Recognition of a mixed nonpolar and charged site on a nucleotidyltransferase domain

A surface that sets leucine and phenylalanine beside acidic and basic side chains poses a double problem. A partner must shield the nonpolar groups from water while compensating any charged group it desolvates. Such a site occurs on the polymerase beta nucleotidyltransferase domain-containing protein of Methylocystis hirsuta, approached here by a 90-residue helical minibinder. The structures are computed, as is every verdict on whether a substitution helps, harms or spares binding; none is measured.

Target sequence: MVGRAPPCYSYGAMQRKELRTRLKSKAPDLSSLGVEGLFVFGSVLDERETADSDIDFVADFREGALGLTSFFELETLLRILFSRKIDLTTREALAPALKDRVTKSMVRVF

Starting binder sequence: NSAERRLEELAELFRKAIEEDNEEAVREALKKMARFVDEYEGDPSVLEMVLRHFEELRKMVEDKPELERLFDKFLFFFRMLLKKARKKAQ

Modelled complex:
Amino acid sequence: MVGRAPPCYSYGAMQRKELRTRLKSKAPDLSSLGVEGLFVFGSVLDERETADSDIDFVADFREGALGLTSFFELETLLRILFSRKIDLTTREALAPALKDRVTKSMVRVF
Amino acid sequence: NSAERRLEELAELFRKAIEEDNEEAVREALKKMARFVDEYEGDPSVLEMVLRHFEELRKMVEDKPELERLFDKFLFFFRMLLKKARKKAQ
């Protein structure tokens, strides 16, 4: 029997759809903070992740919008929105050893 | 001066939150400090005071990995802002 997607779903795919839906509901707040994009990487994309795992985000801000206030307000927004531990970073703050791997594997969710 | 008084009050919020190992209170203090720092982004003398306070506070979280990560992220962006402020003062 052929013609259906795999009968089991991927936790990563389901998590991405849920992440996108919730983030869309906060689009005005994200825009107000200067957020141009949000990406996830790491264990949230993994089929074996538990619901208690951290969500790893990379944020892109428009030119001039990234600052201490906008960063920590975004972290707070994400933590409240998902009720989970959040690890927020930016491309600039990624450790050099991780930057290439993360950039290639991260998935846009806003 | 007013900035010094406000900064000392913020530092005390941090010390209390760290001593209680209260991550949420530390996060709230970080947001308040971020607003304070952004308010003074053009004043290197105030930002230098912030740096001195944060170096003392950072020592208090050395044995607390989650707080250590939060402090290191704050310090990363803070040092970028301080560098910009020093250049403008030249």
């Amino acid at each position: 029997m052929v013609g259906r997607a795999p009968p089991c779903y991927s936790y990563g795919a389901m998590q991405r759809k849920e992440l996108r839906t919730r983030l869309k509901s906060k689009a005005p707040d994200l825009s107000s903070l200067g957020v141009e994009g949000l990406f996830v990487f790491g264990s949230v994309l993994d089929e074996r992740e538990t619901a208690d795992s951290d969500i790893d985000f990379v944020a892109d801000f428009r030119e001039g919008a990234l600052g201490l206030t906008s960063f920590f307000e975004l972290e707070t927004l994400l933590r409240i929105l998902f009720s989970r531990k959040i690890d927020l970073t930016t491309r600039e703050a990624l450790a050099p050893a991780l930057k290439d791997r993360v950039t290639k594997s991260m998935v846009r969710v806003f | 001066n007013s900035a010094e008084r406000r900064l000392e009050e913020l530092a005390e919020l941090f010390r209390k939150a760290i001593e209680e190992d209260n991550e949420e209170a530390v996060r709230e203090a970080l947001k308040k400090m971020a607003r304070f720092v952004d308010e003074y982004e053009g004043d290197p003398s105030v930002l230098e005071m912030v740096l001195r306070h944060f170096e003392e506070l950072r020592k208090m979280v050395e044995d607390k990995p989650e707080l250590e990560r939060l402090f290191d992220k704050f310090l990363f962006f803070f040092r970028m802002l301080l560098k910009k402020a020093r250049k403008k003062a030249q």

The binder's second and fourth helices face a helical stretch of the target, from Leu68 to Arg79, along with a strand bearing Asp87 and a short helix bearing Glu92. Each mutant is made from the baseline, the best design so far, and compared with it. Substitutions are always in the binder.

Tyrosine in place of Arg27, arginine in place of Lys73 and tryptophan in place of Phe74 give a mutant that is expected to be a much weaker binder. Tyr27 still lies against the target's Arg79 but cannot form the old salt bridge to its Glu75. Arg73 pairs with the target's Glu75 and Asp87, yet loses lysine's hydrogen bond to the Leu88 backbone. Trp74 keeps phenylalanine's partners. Either lost polar contact might contribute.

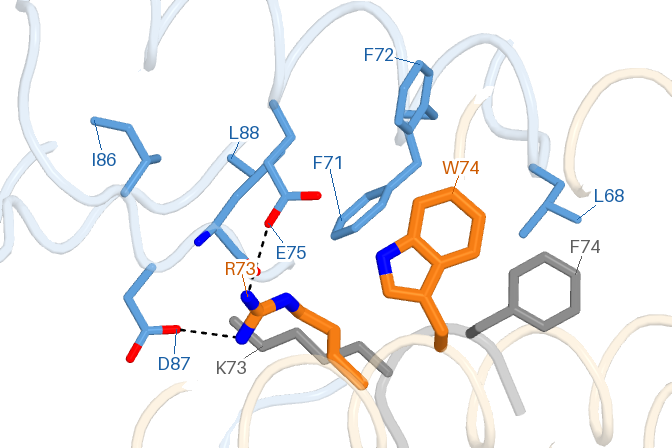
Arginine for Lys73 and tryptophan for Phe74 near target Leu68, Phe72 and Asp87, with old side chains gray, new ones orange and target residues blue. The close-ups each come from a single predicted structure, whose polar contacts are dashed; a bond that most other predictions lack is treated as absent in the text.

With tryptophan in place of Ala34 and leucine in place of Phe77, the binder is far less likely to bind, by the model. No reliable arrangement of the complex emerges. Ala34 sits close against the target's Leu68, with a backbone hydrogen bond to Thr69, so an indole may not fit, although the smaller side chain at 77 could share the blame.

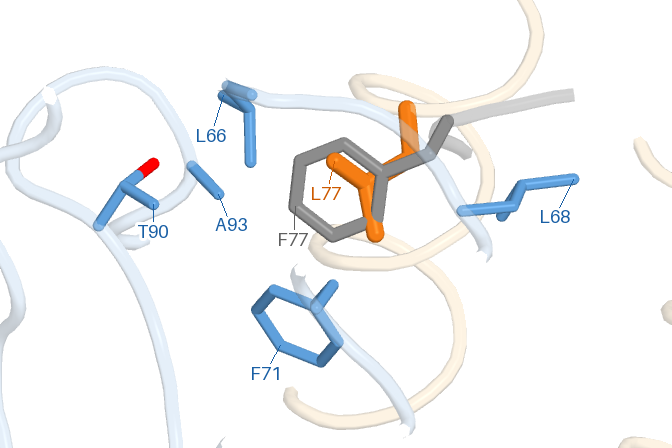
Leucine for Phe77, with target Leu66, Leu68 and Phe71.

Leucine in place of Phe74, alone, is predicted to be severely damaging. The ring touches both Leu68 and Phe72 of the target, whereas leucine reaches only Phe72. Nonpolar character is evidently insufficient, and the position seems to need a side chain broad enough to span the pair.

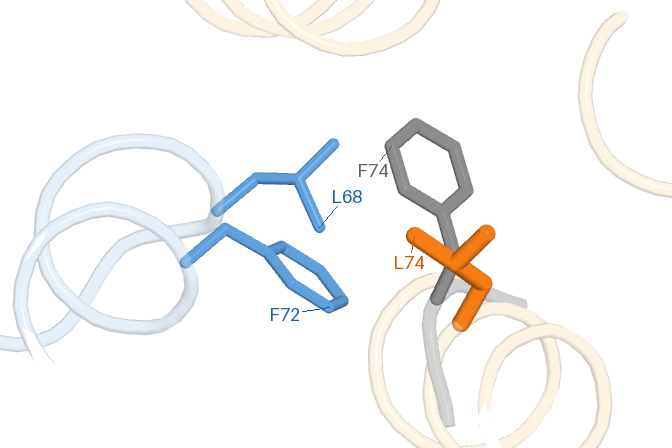
Leucine for Phe74, with target Leu68 and Phe72.

Methionine in place of Arg27 and tyrosine in place of Glu66 are together predicted to be advantageous. Arg27 pairs with the target's Glu75 but also brings a positive charge close to its Arg79; methionine rests against Glu75 without that repulsion. Tyr66 gives up a salt bridge to the target's Lys85, instead lying along Lys85 and Arg79 and hydrogen bonding to the latter. The binder's Glu23 now pairs with both basic residues. Either substitution could account for the gain, and both enter the baseline.

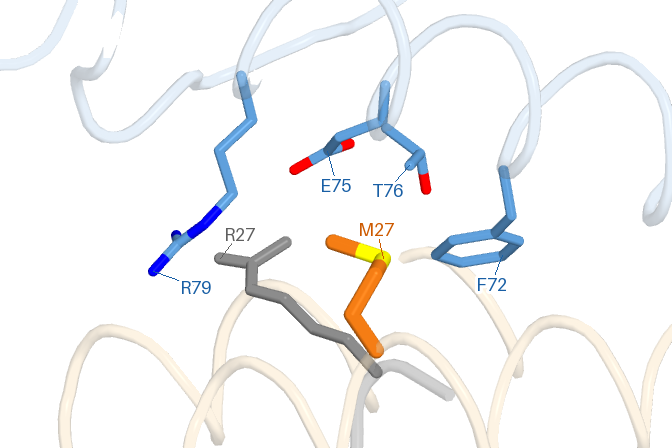
Methionine for Arg27, with target Glu75 and Arg79.

A mutant with phenylalanine in place of Lys31, isoleucine in place of Arg35 and tryptophan in place of Phe76 is expected to bind much more weakly. Both basic residues form salt bridges with the target's Glu73, which their replacements cannot do. Phe31 retains contact with the target's Phe72, Ile35 only grazes Thr69, and Trp76 still covers Glu92 and Ala93. Abandoning the carboxylate of Glu73 is a plausible cost.

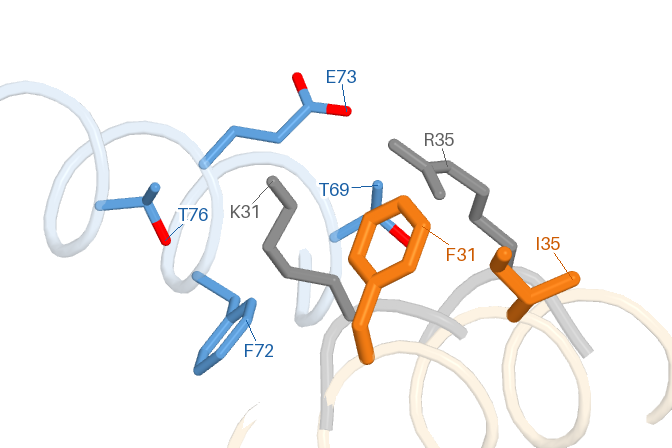
Phenylalanine for Lys31 and isoleucine for Arg35, with target Thr69, Phe72 and Glu73.

Leucine in place of Phe77, now by itself, makes binding less likely, by the model. Leucine meets the same target residues as the ring, Leu66, Leu68 and Phe71, so the contacts do not readily explain the decline. It may fill the space less completely.

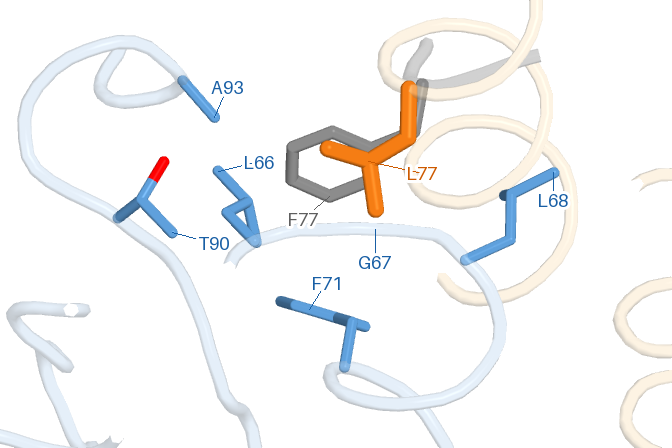
Leucine for Phe77, with target Leu66, Leu68 and Phe71.

Combining leucine in place of Phe74 with arginine in place of Phe78 is predicted to be highly damaging. Both rings lie on the target's Leu68, and neither replacement holds a lasting contact with the target. The substitution at 74 is harmful by itself in the starting design, so the separate cost of Arg78 is unknown.

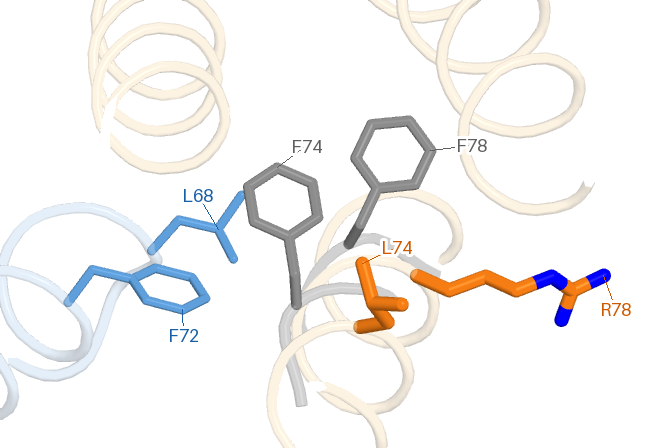
Leucine for Phe74 and arginine for Phe78, with target Leu68 and Phe72.

Tyrosine in place of Met27, phenylalanine in place of Leu70 and glutamine in place of Phe74 yield what is expected to be a far weaker binder. Tyr27 exchanges contact with the target's Glu75 for Phe72 and Arg79, and Phe70 adds contact with Phe72. Polar Gln74, however, only brushes the nonpolar patch, and the binder's Glu23 loses its salt bridges. New rings nearby apparently cannot make up for these losses.

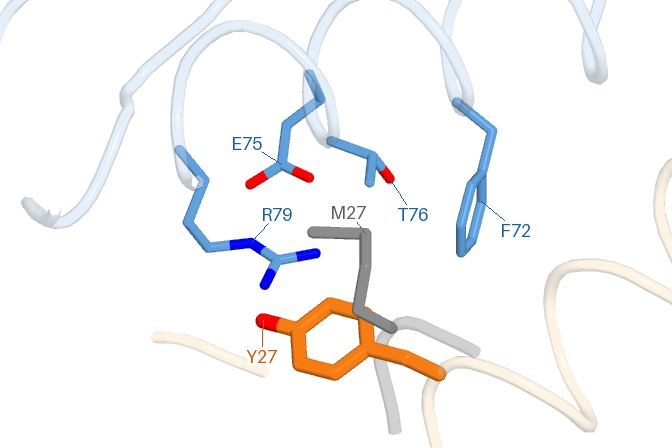
Tyrosine for Met27, with target Phe72, Glu75 and Arg79.

Aspartate in place of Glu23, arginine in place of Asp38 and glutamine in place of Phe76 make the binder much less likely to bind, by the model. The complex cannot be placed with confidence. The substitutions shorten the acid that reaches the target's Arg79 and Lys85, reverse the charge of a hydrogen-bond partner of Thr69, and remove the ring over Glu92 and Ala93. Their effects cannot be separated.

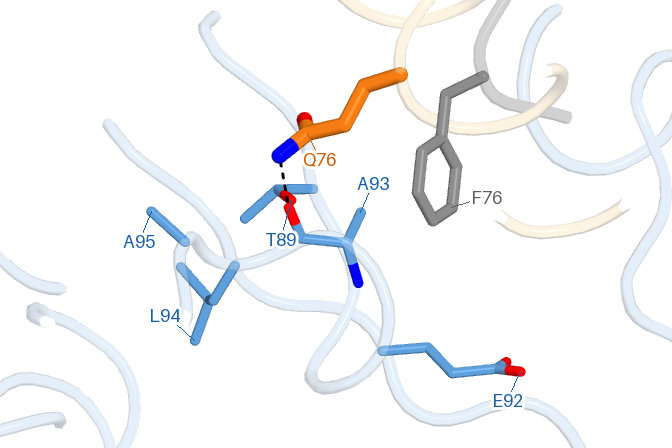
Glutamine for Phe76, with target Glu92 and Ala93.

Arginine in place of Met27, with methionine in place of Tyr66, is predicted to be very damaging. Arginine recovers its salt bridge to the target's Glu75, along with the unfavorable approach to Arg79. Met66 makes no persistent contact where tyrosine engages Arg79 and Lys85. The mutant thus undoes both features that may underlie the earlier gain.

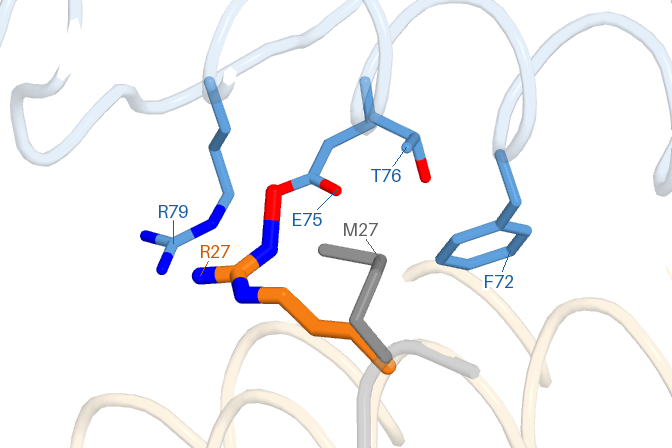
Arginine for Met27, with target Glu75 and Arg79.

With glutamate in place of Lys31 and alanine in place of Phe77, a much weaker binder is expected. Lys31 touches the target's Phe72 and Thr76 and pairs with Glu73, whereas glutamate, perhaps repelled by that acid, has no stable partner. Ala77 keeps the target's Phe71 but cannot reach Leu66 or Leu68. The binder shifts on the surface, and the new contacts it finds do not appear to compensate.

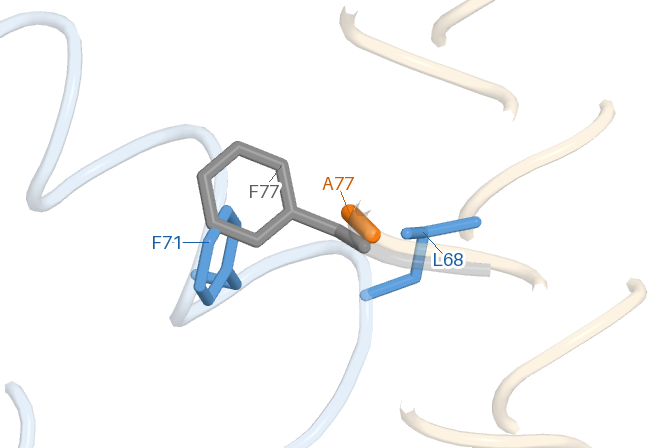
Alanine for Phe77 near target Leu68 and Phe71, with the baseline binder superposed on the mutant's pose.

Tyrosine in place of Lys73 is, on its own, predicted to be severely damaging. Lysine runs past the target's Phe71, pairs with Asp87 and donates a hydrogen bond to the Leu88 backbone. With tyrosine the model settles on no trustworthy complex, perhaps because a bulky, neutral ring cannot follow the path of the slender, charged chain.

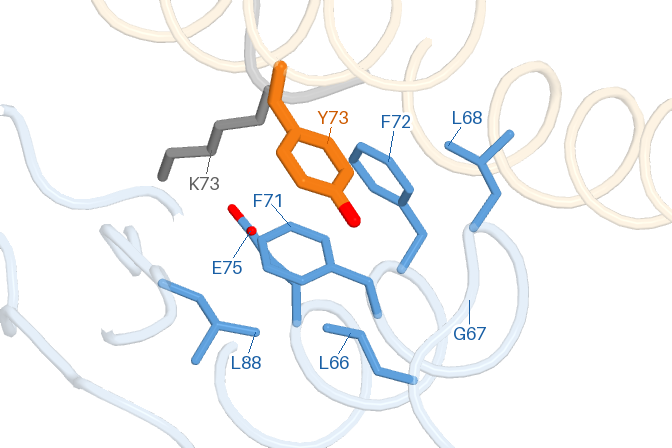
Tyrosine for Lys73, superposed on the baseline pose near target Phe71, Phe72 and Leu88.

Asparagine in place of Lys73 leaves the binder less likely to bind, by the model. The amide preserves the contact with the target's Phe71 and the hydrogen bond to Leu88, but not the salt bridge to Asp87. This suggests that the charge itself has value.

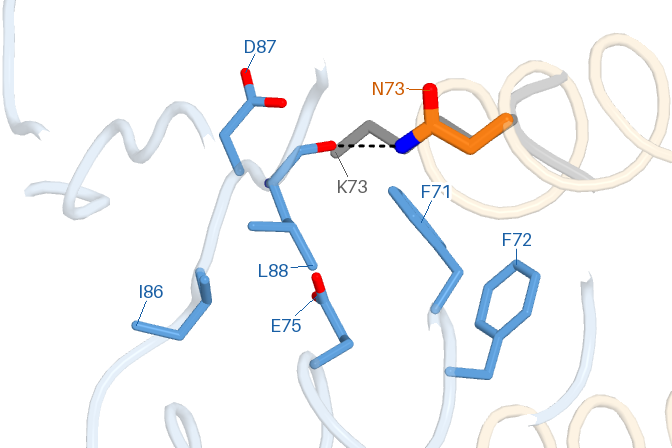
Asparagine for Lys73, with target Phe71, Asp87 and Leu88.

Histidine in place of Met27 is expected to give a stronger binder. Where methionine merely touches the target's Glu75, histidine hydrogen bonds to both Glu75 and Arg79 and lies against the arginine. A neutral imidazole can donate and accept at once, which probably suits a position between an acid and a base. Although the binder's Glu23 loses its pairing with Arg79, His27 joins the baseline.

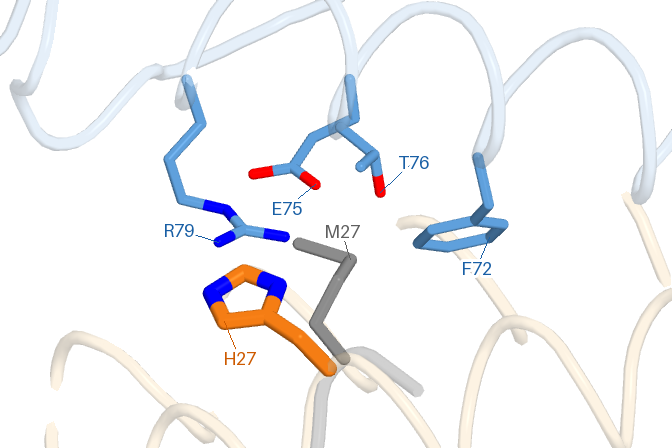
Histidine for Met27, with target Glu75 and Arg79.

Glutamine in place of Lys73 is predicted to be damaging. Like asparagine, it keeps the target's Phe71 and the Leu88 backbone as partners while forfeiting the salt bridge to Asp87. Since the longer amide also falls short, the missing charge is a likelier cause than reach.

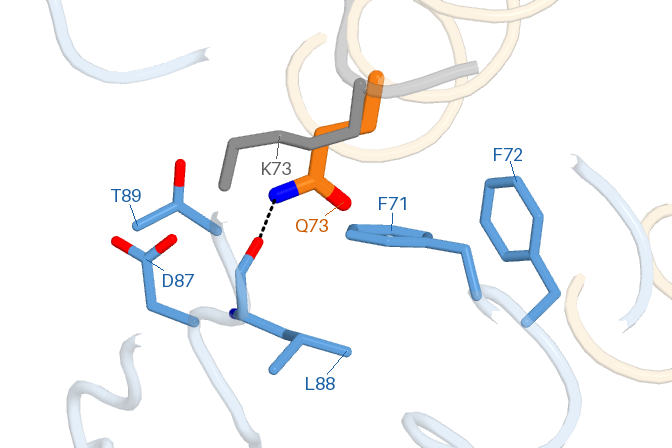
Glutamine for Lys73, with target Phe71, Asp87 and Leu88.

Arginine in place of Lys31, leucine in place of Phe77 and lysine in place of Met80 produce a mutant that is more likely to bind, by the model. Arg31 stays against the target's Phe72 and Thr76, trading the Glu73 salt bridge for a hydrogen bond to Thr76 and coming near the like charge of Arg79. Leu77 keeps the ring's partners. Lys80 forms a salt bridge with the target's Glu92, where methionine has no consistent contact. Because Leu77 alone is unfavorable in an earlier baseline, the gain probably comes from Lys80, Arg31 or both. All three are carried forward.

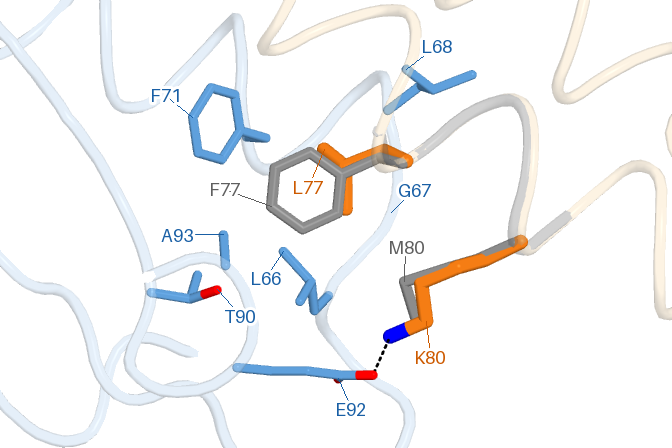
Leucine for Phe77 and lysine for Met80, with target Leu66, Leu68, Phe71 and Glu92.

Valine in place of Tyr66, lysine in place of Arg69 and glutamate in place of Lys73 are jointly predicted to be highly damaging. Val66 loses touch with the target's Lys85. Lys69 keeps arginine's salt bridge to the target's Asp87 but not that to Asp54. The new glutamate hydrogen bonds to the target's Thr89, yet surrenders the bonds to Asp87 and Leu88. A negative charge near Asp87 is a likely liability, though it is not tested alone.

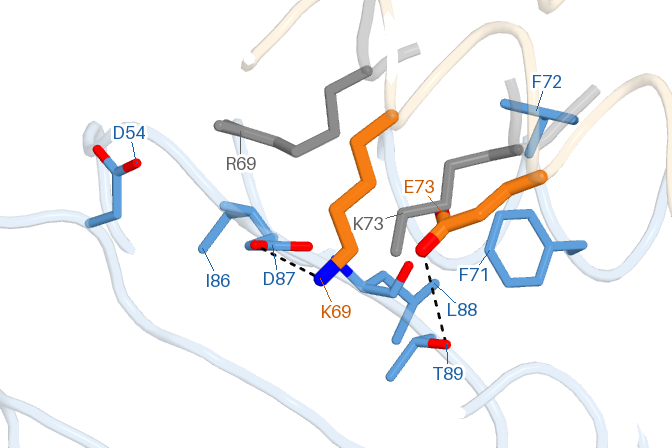
Lysine for Arg69 and glutamate for Lys73, with target Asp54, Asp87, Leu88 and Thr89.

The best design overall carries His27, Arg31, Tyr66, Leu77 and Lys80. It is expected to be a much stronger binder than the starting design, and its interface is modelled with confidence.

Final binder sequence: NSAERRLEELAELFRKAIEEDNEEAVHEALRKMARFVDEYEGDPSVLEMVLRHFEELRKMVEDKPYLERLFDKFLFLFRKLLKKARKKAQ

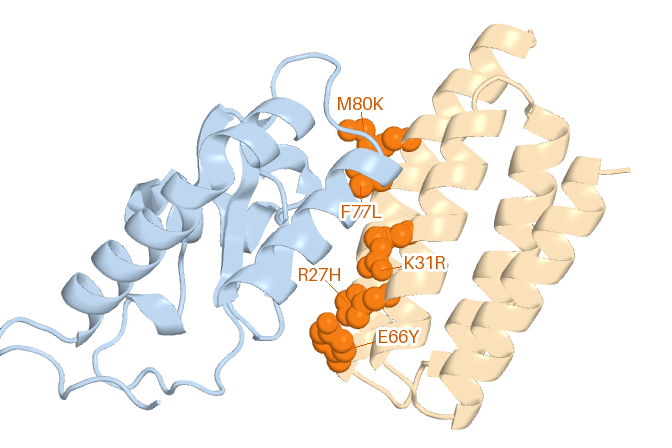
The final complex, with the target pale blue, the binder pale orange and side chains that differ from the start as orange spheres.

The predictions favor a binder that covers the target's Leu66, Leu68, Phe71 and Phe72 with nonpolar side chains: phenylalanine at 74, and phenylalanine or, in suitable company, leucine at 77. They also favor lysine at 73, which meets the target's Asp87 and Leu88 backbone together, and histidine at 27, between its Glu75 and Arg79. Less certainly, since these positions change only in combination, they favor a small residue at 34, aspartate at 38, rings at 66, 76 and 78, and basic residues at 31, 35, 69 and 80, facing the target's Thr76, Glu73, Asp54 and Asp87, and Glu92. They weigh against shrinking the side chain at 74 or making it polar, against removing the charge at 73 or adding a ring there, and, more tentatively, against placing acids opposite the target's own.